# Fitting a Helical Binder to a Greasy, Charge-Dotted Surface

How does a small protein hold a surface that is mostly greasy, yet carries charges and polar groups among its aromatic rings? Oily side chains must fill the hollows without crowding, and polar ones must find partners or stay in water. That is the problem posed by this target, a thiol-disulfide oxidoreductase from a Paracoccaceae bacterium, a family that typically uses a pair of nearby cysteines to make and break disulfide bonds. The binder is an 88-residue helical miniprotein.

Target sequence: MEKKLEIIYNENCPVCRFEINHYKTYAAKKNLSIKFIDLNNVDLKKWNLTKDKAAQRLYAFDQGKKYEGVSAFNILWSKMPRYKFLAFIVQIPILNKASNITYDKILAPIIYKMHLKRELKKSINAKATR

Starting binder sequence: SALAKFLFKFFKKLVKDFKENLDSLSDEELDESAMFLLPIFRVFEFQKDVIGFTKEMVEEMMEDMEEVVELVEEEKEERKKERKKKKQ

Predicted structure:
Amino acid sequence: MEKKLEIIYNENCPVCRFEINHYKTYAAKKNLSIKFIDLNNVDLKKWNLTKDKAAQRLYAFDQGKKYEGVSAFNILWSKMPRYKFLAFIVQIPILNKASNITYDKILAPIIYKMHLKRELKKSINAKATR
Amino acid sequence: SALAKFLFKFFKKLVKDFKENLDSLSDEELDESAMFLLPIFRVFEFQKDVIGFTKEMVEEMMEDMEEVVELVEEEKEERKKERKKKKQ
């Protein structure tokens, strides 16, 4: 009875944080049973995840099933009436297979690399600008 | 591909329009504008092979989204500070 959709996200990723915070607000307003978990504040062993893996892509756990990357976004979007159409669109082209492969092999490494670049950029800007 | 170039330019224009109109938007409009762009980026990201986006195009669009989010958060924080000053 307590098997809510659980979303593991990275609060230190600014885009992810902004996006998930809006989903949190929406889910609360609509009384949706979705739990959002910041990977930086929990022991990930419960979900069989390392910090590195959890930081590379979104993870979702629904009814004991694990979803990652595009599939995690699909399940999240499918539970939220306002965003449900996005889940449908993403599934149309090739049954989601190519999208998951692309996300895992190309996008997730890029997202992590951009996170590192952003942290360096913030450090430089803080020094140069008051 | 021609489709990839068109959609990339479309996304860049949306980001540019957001940045040019940022000051005229309410807090709610700032959030709604960013949450309009984010799902578009996610769909483009997830469908990049079908659309034909290069790795560099996707990286640039992600950088644009980071900037959009940063601008929204900074602007709302500035507005929050101003409201507190006026009430105290």
């Amino acid at each position: 009875m307590e098997k809510k959709l659980e979303i593991i996200y990275n609060e230190n990723c600014p885009v992810c944080r902004f996006e998930i915070n809006h989903y949190k607000t929406y889910a609360a307003k609509k009384n949706l049973s979705i739990k959002f978990i910041d990977l930086n504040n929990v022991d990930l062993k419960k979900w069989n995840l390392t910090k590195d893996k959890a930081a590379q892509r979104l993870y979702a756990f629904d009814q004991g099933k694990k979803y990652e990357g595009v599939s995690a976004f699909n399940i999240l979007w499918s539970k939220m009436p306002r965003y449900k159409f996005l889940a449908f669109i993403v599934q149309i082209p090739i049954l989601n297979k190519a999208s998951n492969i692309t996300y895992d092999k190309i996008l997730a490494p890029i997202i992590y690399k951009m996170h590192l670049k952003r942290e360096l950029k913030k450090s430089i800007n803080a020094k140069a600008t008051r | 591909s021609a489709l990839a170039k068109f959609l990339f330019k479309f996304f860049k224009k949306l980001v540019k329009d957001f940045k040019e109109n940022l000051d005229s938007l309410s807090d709610e409009e700032l959030d709604e504008s960013a949450m309009f762009l984010l799902p578009i980026f996610r769909v483009f990201e997830f469908q990049k092979d079908v659309i034909g986006f290069t790795k560099e195009m996707v990286e640039e669009m992600m950088e644009d989204m980071e900037e959009v989010v940063e601008l929204v958060e900074e602007e709302k924080e500035e507005r929050k500070k101003e409201r507190k000053k006026k009430k105290q």

On the target, V15, F18, V70, F73, W77, L86 and V90 supply much of the greasy surface, while R17, E19 and H22 add charge and polarity. The binder answers mainly with its second helix, which includes M35, L38, P39, R42, F46 and Q47. Its third helix adds M62, V69 and E73.

The structures are models, and the binding outcomes are computer estimates based on predicted interface scores; nothing here has been measured. Each mutant is compared with the parent sequence, meaning the best-ranked binder so far, and replaces it only if it is predicted to bind better.

## 1. M35→I and R42→K

Q: In the parent sequence, M35 packs against the target's F18, E19, H22 and Y23, while R42 forms a salt bridge with target E19 and lies against F73 and W77. Assume M35→I and R42→K were introduced. Is binding to the target predicted to drop?

A: Yes, it is predicted to drop, so the parent sequence stays. The model of this mutant is too uncertain to show new contacts. One possible reason is that lysine keeps arginine's positive charge but lacks its broad, flat end group, which suits aromatic neighbors.

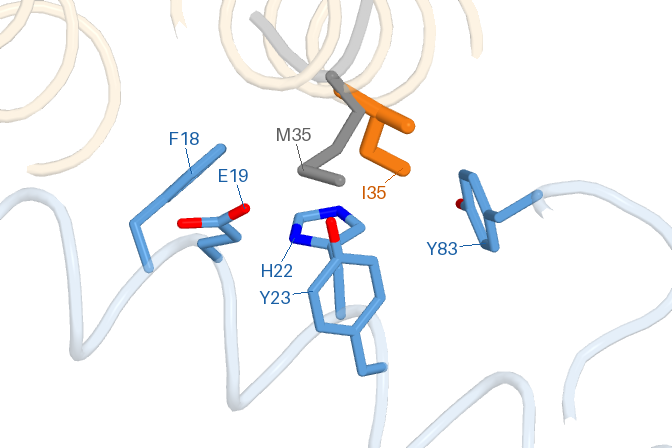
M35→I laid onto the earlier design's pose, with the old side chain gray, the new one orange and target residues F18, E19, H22, Y23 and Y83 blue. These views use one predicted model apiece and draw its polar contacts as dashes; the text counts only contacts that most of the models share.

## 2. E45→Y and V69→L

Q: Binder E45 has no lasting contact with the target. V69, on the third helix, packs against target V15 and F18. What is the expected affinity change for the E45→Y, V69→L mutant?

A: A decrease, and the parent sequence is kept. No trustworthy placement emerges for either new side chain. Leucine is larger than valine, so it may crowd the spot beside V15 and F18, but E45→Y could equally be at fault.

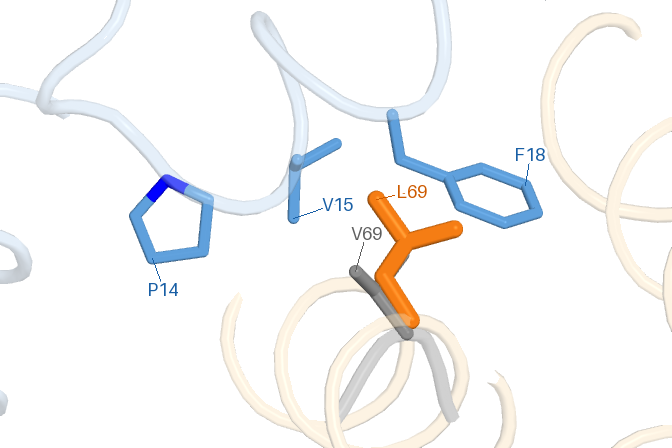
V69→L laid onto the earlier design's pose, near target residues P14, V15 and F18.

## 3. M35→I and V58→I

Q: M35 touches target F18, E19, H22 and Y23, whereas V58 on the third helix makes no steady contact. Could M35→I with V58→I give the binder a tighter hold on the target?

A: No, a looser hold is predicted, and the parent sequence remains. The binder settles differently, and I35 now packs only against H22; I58 still touches nothing steadily. Isoleucine is shorter than methionine, which may explain the lost reach toward F18, E19 and Y23.

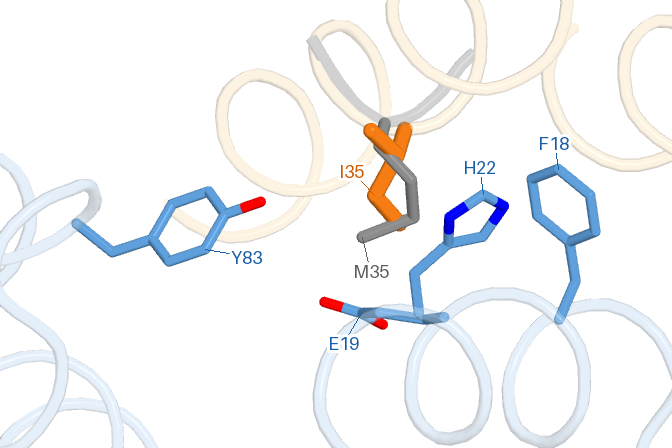
M35→I in the new pose with the old binder overlaid, alongside target residues F18, E19, H22 and Y83.

## 4. D31→S, L38→F and M65→Y

Q: L38 packs against target V15, F18 and E19. D31 just grazes F18, and M65 just grazes V15. Is the combination D31→S, L38→F and M65→Y a neutral change as far as binding goes?

A: No, it is predicted to be strongly detrimental, so none of the three mutations is carried forward. The modelled interface is not clear enough to read. Two bulky aromatic rings arriving near V15 may be more than the space allows, though the mutant cannot say which mutation does the damage.

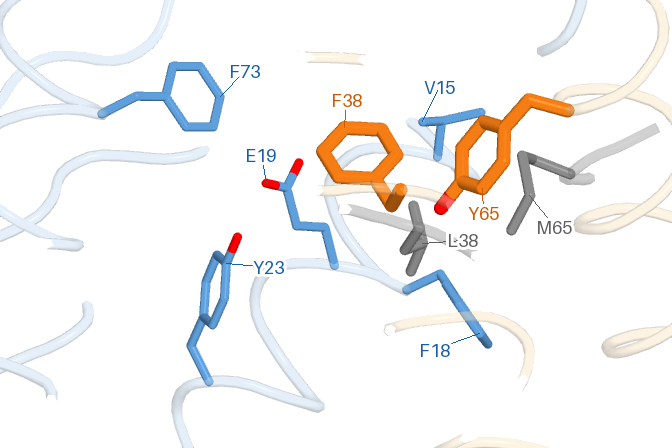
L38→F and M65→Y, with target residues V15, F18, E19, Y23 and F73.

## 5. V43→E, Q47→S and V69→I

Q: V43 lightly touches target L86, I89 and V90. Q47's side chain hydrogen-bonds to the backbone of V90 and packs on P93, and V69 rests on V15 and F18. How does changing them to E43, S47 and I69 alter affinity for the target?

A: It probably lowers it, and the parent sequence stands. The new contacts cannot be read with confidence. A likely contributor is V43→E, which brings a negative charge toward three greasy target residues, but the three mutations are not separated.

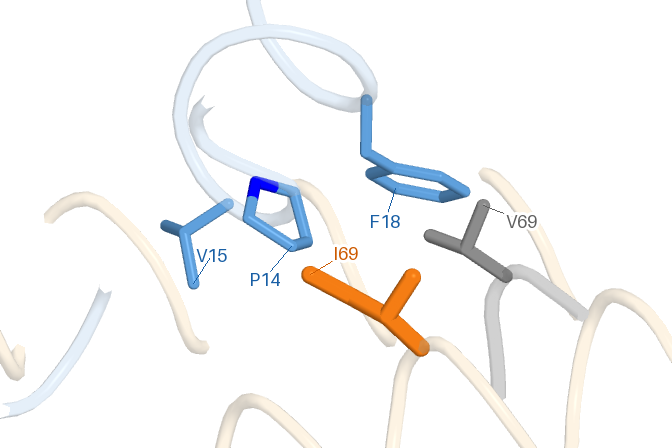
V69→I, near target residues P14, V15 and F18.

## 6. V50→W and E59→M

Q: V50 sits near the end of the second helix and only brushes target P93. E59, on the third helix, has no steady target contact. Assume V50→W and E59→M were introduced. Is binding predicted to drop?

A: No, it is predicted to stay about level, which is not enough to replace the parent sequence. The pose shifts, and neither W50 nor M59 gains a steady contact. A large ring brings little if it finds nothing to pack against, which may be the case here.

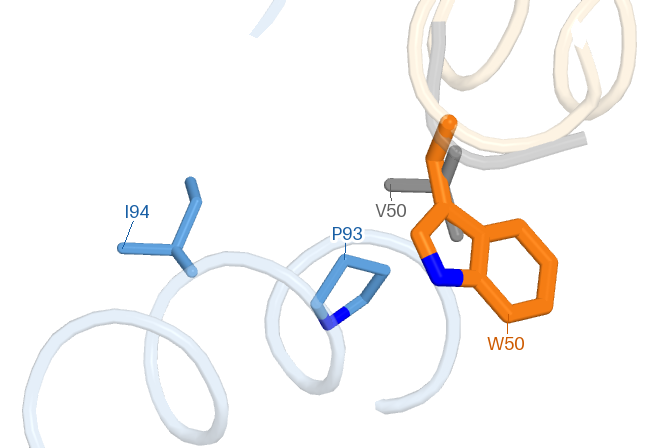
V50→W, with target residues P93 and I94.

## 7. L38→K, P39→R and E59→F

Q: L38 packs on target V15, F18 and E19, and P39 packs on L86. E59 has no steady contact. What is the expected affinity change when these become K38, R39 and F59?

A: A large decrease, leaving the parent sequence in place. No dependable pose is available. K38 might in principle attract E19, but two added positive charges probably sit poorly among the greasy side chains nearby. The contribution of E59→F is unknown.

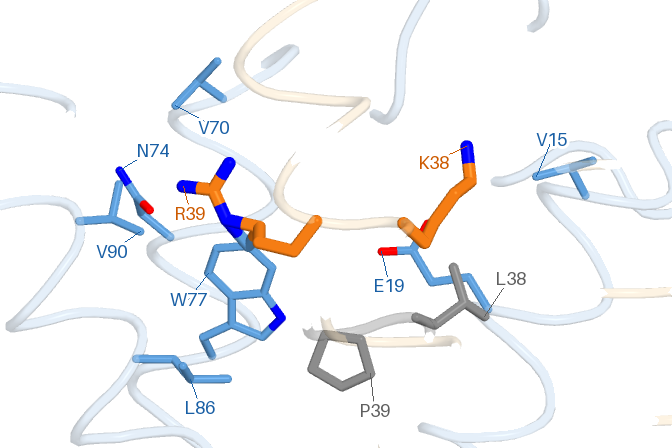
L38→K and P39→R, with target residues V15, E19, V70, N74, W77, L86 and V90.

## 8. D31→E, L38→D and E45→I

Q: D31 grazes target F18, L38 packs on V15, F18 and E19, and E45 touches nothing steadily. Could D31→E, L38→D and E45→I together give the binder a tighter hold?

A: No, the hold is predicted to stay similar, and the parent sequence is retained. D38 now lies near E19, a like charge, and loses V15 and F18. Elsewhere, E31 packs on F18 and hydrogen-bonds to H22, while I45 packs on L107. In the shifted pose, F46 and M62 also reach L107 and Q47 reaches L95, but F46 loses V90, Q47 loses its hydrogen bond to V90's backbone, and M62 loses V15. Gains and losses may roughly cancel.

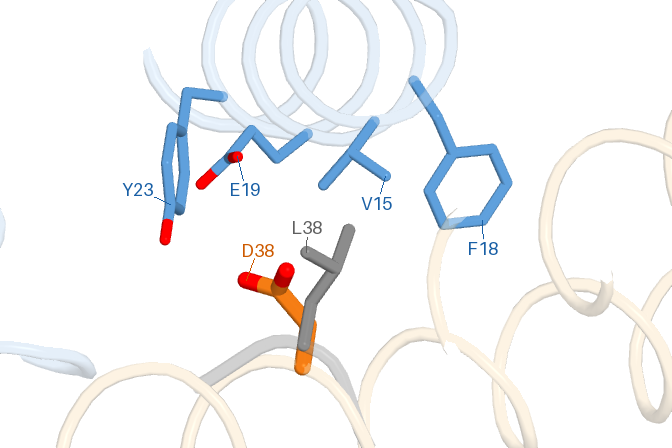
L38→D, with target residues V15, F18, E19 and Y23.

## 9. P39→L and D49→P

Q: P39 packs on target L86, and D49 makes no steady contact. Is the P39→L, D49→P mutant neutral as far as binding goes?

A: No, it is predicted to be beneficial, and it becomes the new parent sequence. L39 packs on both Y83 and L86, and P49 still touches nothing steadily. The pose moves, costing Q47's hydrogen bond to the backbone of V90 and V72's packing on F18. Leucine's larger greasy side chain probably suits this patch, though D49→P may contribute too.

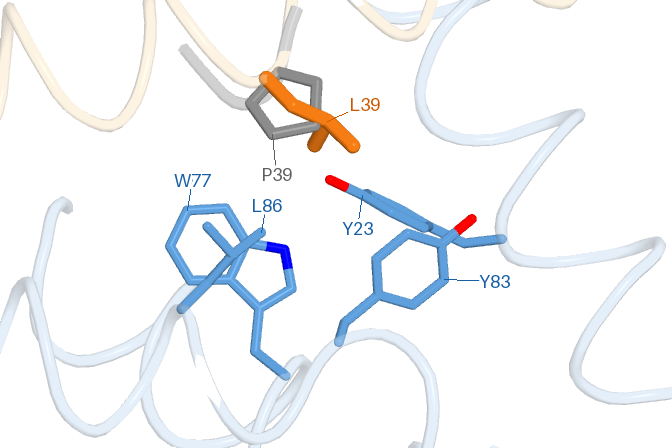
P39→L, with target residues Y23, W77, Y83 and L86.

## 10. E32→D and F46→W

Q: In the new parent sequence, E32 forms a salt bridge with target R82, and F46 packs on V70, F73, W77 and V90. How do E32→D and F46→W change affinity?

A: They probably lower it, so both are dropped. D32 only skims H22, without the salt bridge, and W46 keeps V70 and V90 but not F73 or W77. The shifted pose brings L39 onto W77 and takes M35 off F18. Tryptophan's size may prevent the snug fit that phenylalanine has, although the lost salt bridge could matter as well.

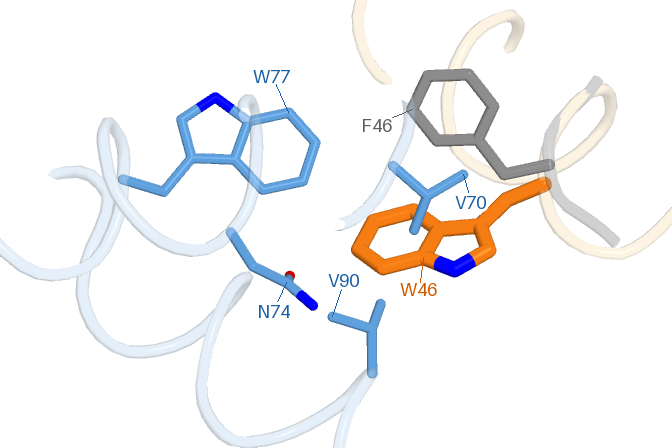
F46→W in the new pose with the old binder overlaid, near target residues V70, N74, W77 and V90.

## 11. L38→F and Q47→F

Q: L38 now packs on target V15 and E19, and the side chain of Q47 hydrogen-bonds to the backbone of I89. Assume both become phenylalanine. Is binding predicted to drop?

A: Yes, it is predicted to drop, and the parent sequence holds its place. F38 keeps V15 and E19, while F47 swaps the hydrogen bond for packing on I89 and L95. E45's backbone gains a hydrogen bond to T102, and M62 gains L107, but L39 comes away from L86. Phenylalanine cannot replace glutamine's side-chain hydrogen bond, which may be part of the cost.

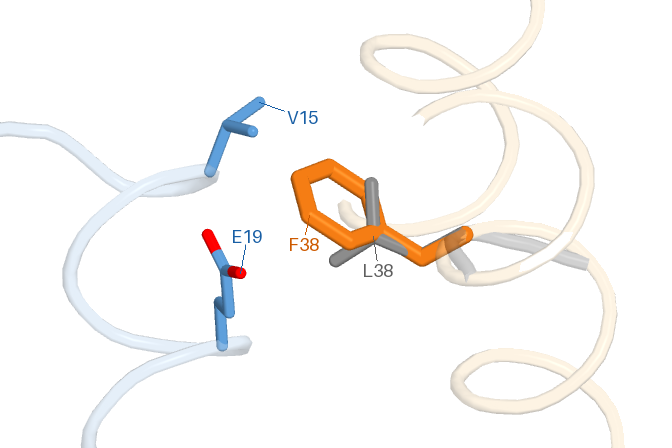
L38→F in the new pose with the old binder overlaid, near target residues V15 and E19.

## 12. D31→Q and F46→Y

Q: D31 lightly touches target F18 and H22; F46 packs on V70, F73, W77 and V90. What is the expected affinity change for the D31→Q, F46→Y mutant?

A: None to speak of, by prediction, so the parent sequence is unchanged. Q31 packs on F18 and hydrogen-bonds to H22, whereas Y46 keeps V70 and V90 but loses F73 and W77 as the pose shifts. The polar gain at 31 may offset the loss at 46.

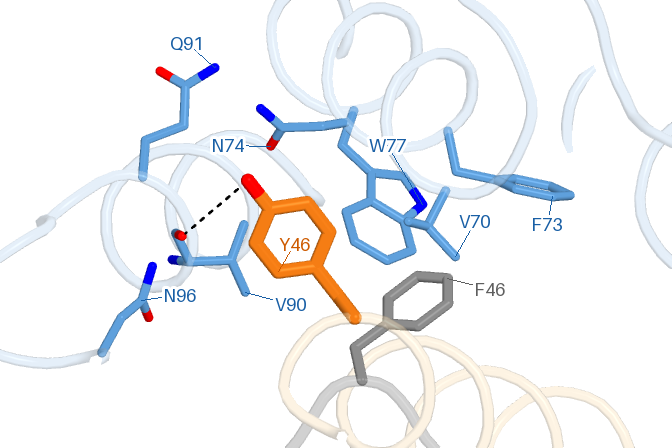
F46→Y, with target residues V70, F73, N74, W77, V90, Q91 and N96.

## 13. V43→H, F46→Y and M65→V

Q: V43 grazes target L86 and I89, F46 packs on V70, F73, W77 and V90, and M65 grazes V15. Could V43→H, F46→Y and M65→V tighten the hold?

A: No, a looser hold is predicted, and the mutant is set aside. H43 packs on I89, V65 packs on V15, and Q47 regains its hydrogen bond to V90's backbone. Against these gains, Y46 again loses F73 and W77 in a shifted pose. Its added polar group may be unwelcome in this greasy pocket, but the contacts do not settle the matter.

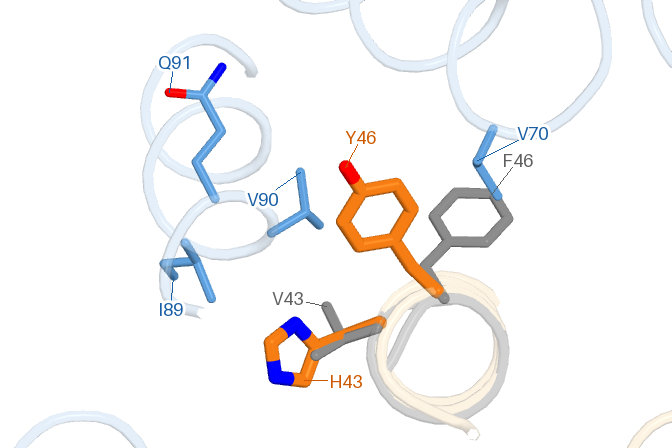
F46→Y and V43→H in the new pose with the old binder overlaid, near target residues V70, I89, V90 and Q91.

## 14. V50→H and E73→A

Q: V50 has no steady target contact in this parent sequence, while E73 on the third helix forms a salt bridge with target R17. Is V50→H with E73→A a neutral change?

A: Yes, it is predicted to be about neutral, and the parent sequence stays. H50 barely reaches I94, and A73 touches nothing steadily, so the salt bridge is gone. Salt bridges in water often add little, which may be why its loss goes unnoticed here.

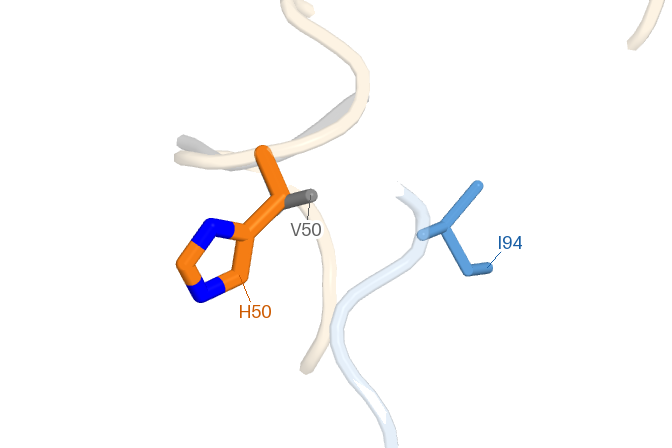
V50→H in the new pose with the old binder overlaid, near target residue I94.

## 15. F46→L and M62→K

Q: F46 packs on target V70, F73, W77 and V90, and M62 packs on V15. How do F46→L and M62→K change affinity for the target?

A: They probably raise it, and this mutant becomes the parent sequence. L46 keeps V70, F73 and W77 and gives up only V90. K62 has no steady contact, and L38 now packs on F18 in the adjusted pose. Leucine may fill the pocket with less bulk than an aromatic ring, though the share owed to M62→K is unknown.

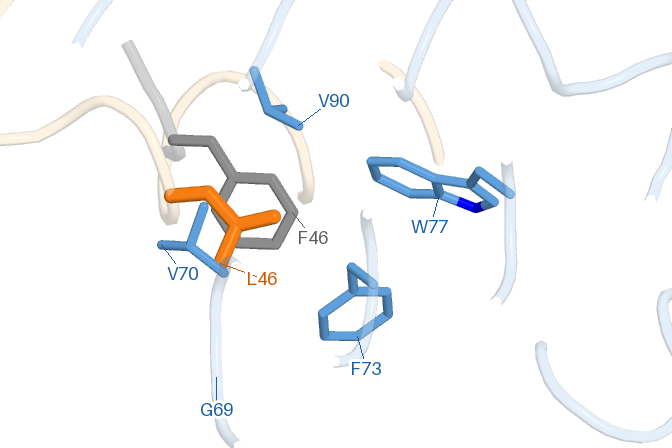
F46→L, with target residues G69, V70, F73, W77 and V90.

## 16. R42→N and V50→A

Q: R42 forms a salt bridge with target E19 and packs on F73 and W77. V50 now packs on P93. Assume R42→N and V50→A were introduced. Is binding predicted to drop?

A: Yes, it is predicted to drop by a large margin, so the parent sequence survives. N42 still hydrogen-bonds to E19 and packs on W77, but it loses the salt bridge and F73. A50 only brushes N96 and N100, and L38 loses F18. Asparagine is short and uncharged, so it probably cannot do arginine's double job; V50→A may add to the harm.

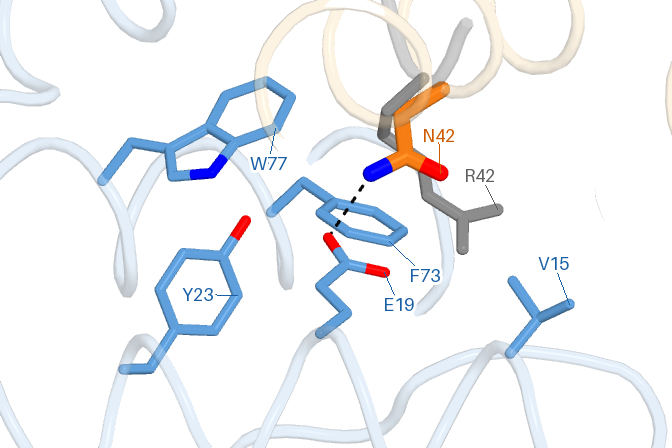
R42→N, with target residues V15, E19, Y23, F73 and W77.

## 17. D31→Y and L38→Y

Q: D31 packs on target H22, and L38 packs on V15, F18 and E19. What is the expected affinity change if both become tyrosine?

A: A large decrease, and neither mutation is kept. The model gives no reliable view of the new side chains. Two large rings on the same helix may be too bulky for this surface, but the mutant does not separate them.

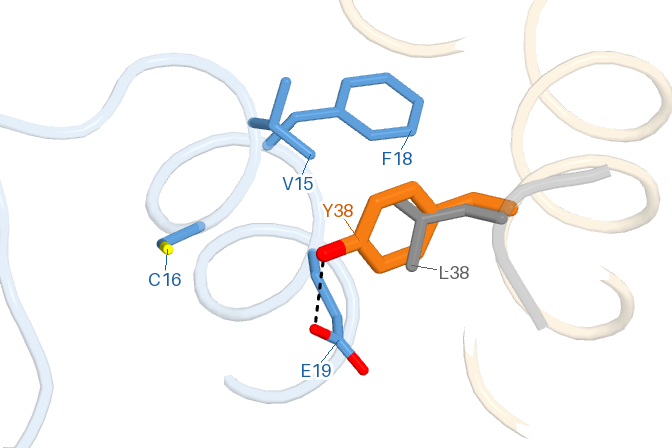
L38→Y, with target residues V15, C16, F18 and E19.

## 18. K5→N, L25→M and L38→V

Q: K5 on the first helix and L25 in a loop have no steady target contact. L38 packs on V15, F18 and E19. Could K5→N, L25→M and L38→V give a tighter hold?

A: Yes, a tighter hold is predicted, and the mutant becomes the parent sequence. V38 keeps all three contacts with less bulk, while N5 and M25 remain away from the target. In the shifted pose, Q47 again hydrogen-bonds to the backbone of V90. A slimmer greasy side chain may simply fit better at 38, though the other two mutations could also contribute.

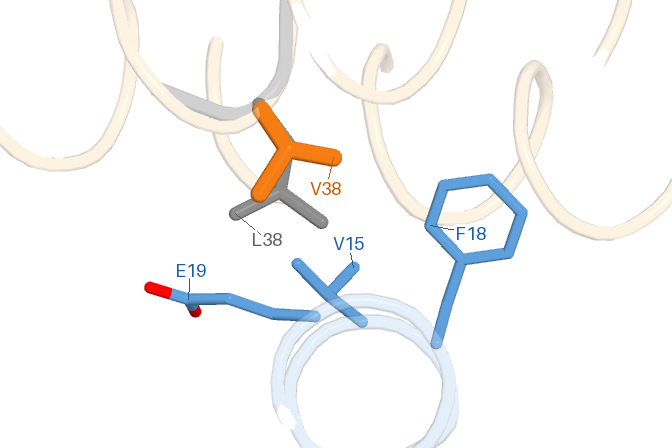
L38→V in the new pose with the old binder overlaid, near target residues V15, F18 and E19.

## The best design and what this target wants

This last mutant is the best overall, and it is predicted to bind far better than the starting design.

Final binder sequence: SALANFLFKFFKKLVKDFKENLDSMSDEELDESAMFLVLIFRVFELQKPVIGFTKEMVEEMKEDMEEVVELVEEEKEERKKERKKKKQ

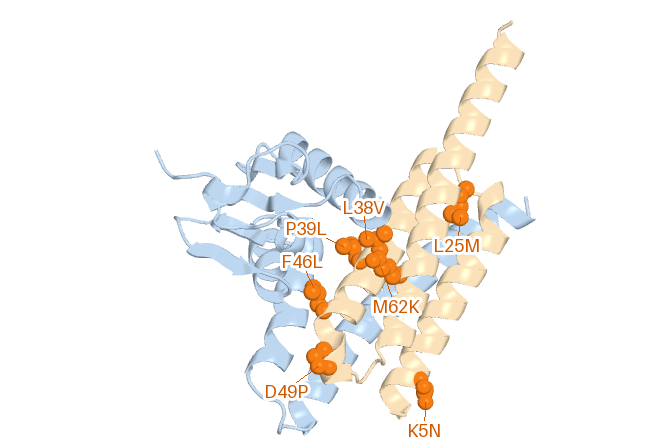
The whole final complex, target pale blue and binder pale orange, with side chains that differ from the start shown as orange spheres.

The predictions favor a second helix that is greasy, compact and anchored by one well-placed positive charge. Position 38 faces V15, F18 and E19 and seems to want a slim, oily side chain: valine appears in a better mutant, while the mutants with phenylalanine, tyrosine or lysine all fall. Aspartate only holds level, alongside other changes. Position 39 favors leucine against Y83 and L86, and position 46 favors leucine against V70, F73 and W77, where tryptophan and tyrosine bring no gain.

Position 42 favors arginine, which pairs with E19 and lies along F73 and W77; mutants with lysine or asparagine do worse. Methionine looks preferable to isoleucine at 35, and valine to leucine or isoleucine at 69. Glutamine at 47 is worth keeping for its hydrogen bond to the target's backbone, though its case is less certain. The salt bridge from E73 to R17 appears dispensable.

What the predictions advise against is extra bulk near V15 and F18, and charge facing the greasy patch around L86. Most mutations were tested in company, so these preferences are leads to test one at a time.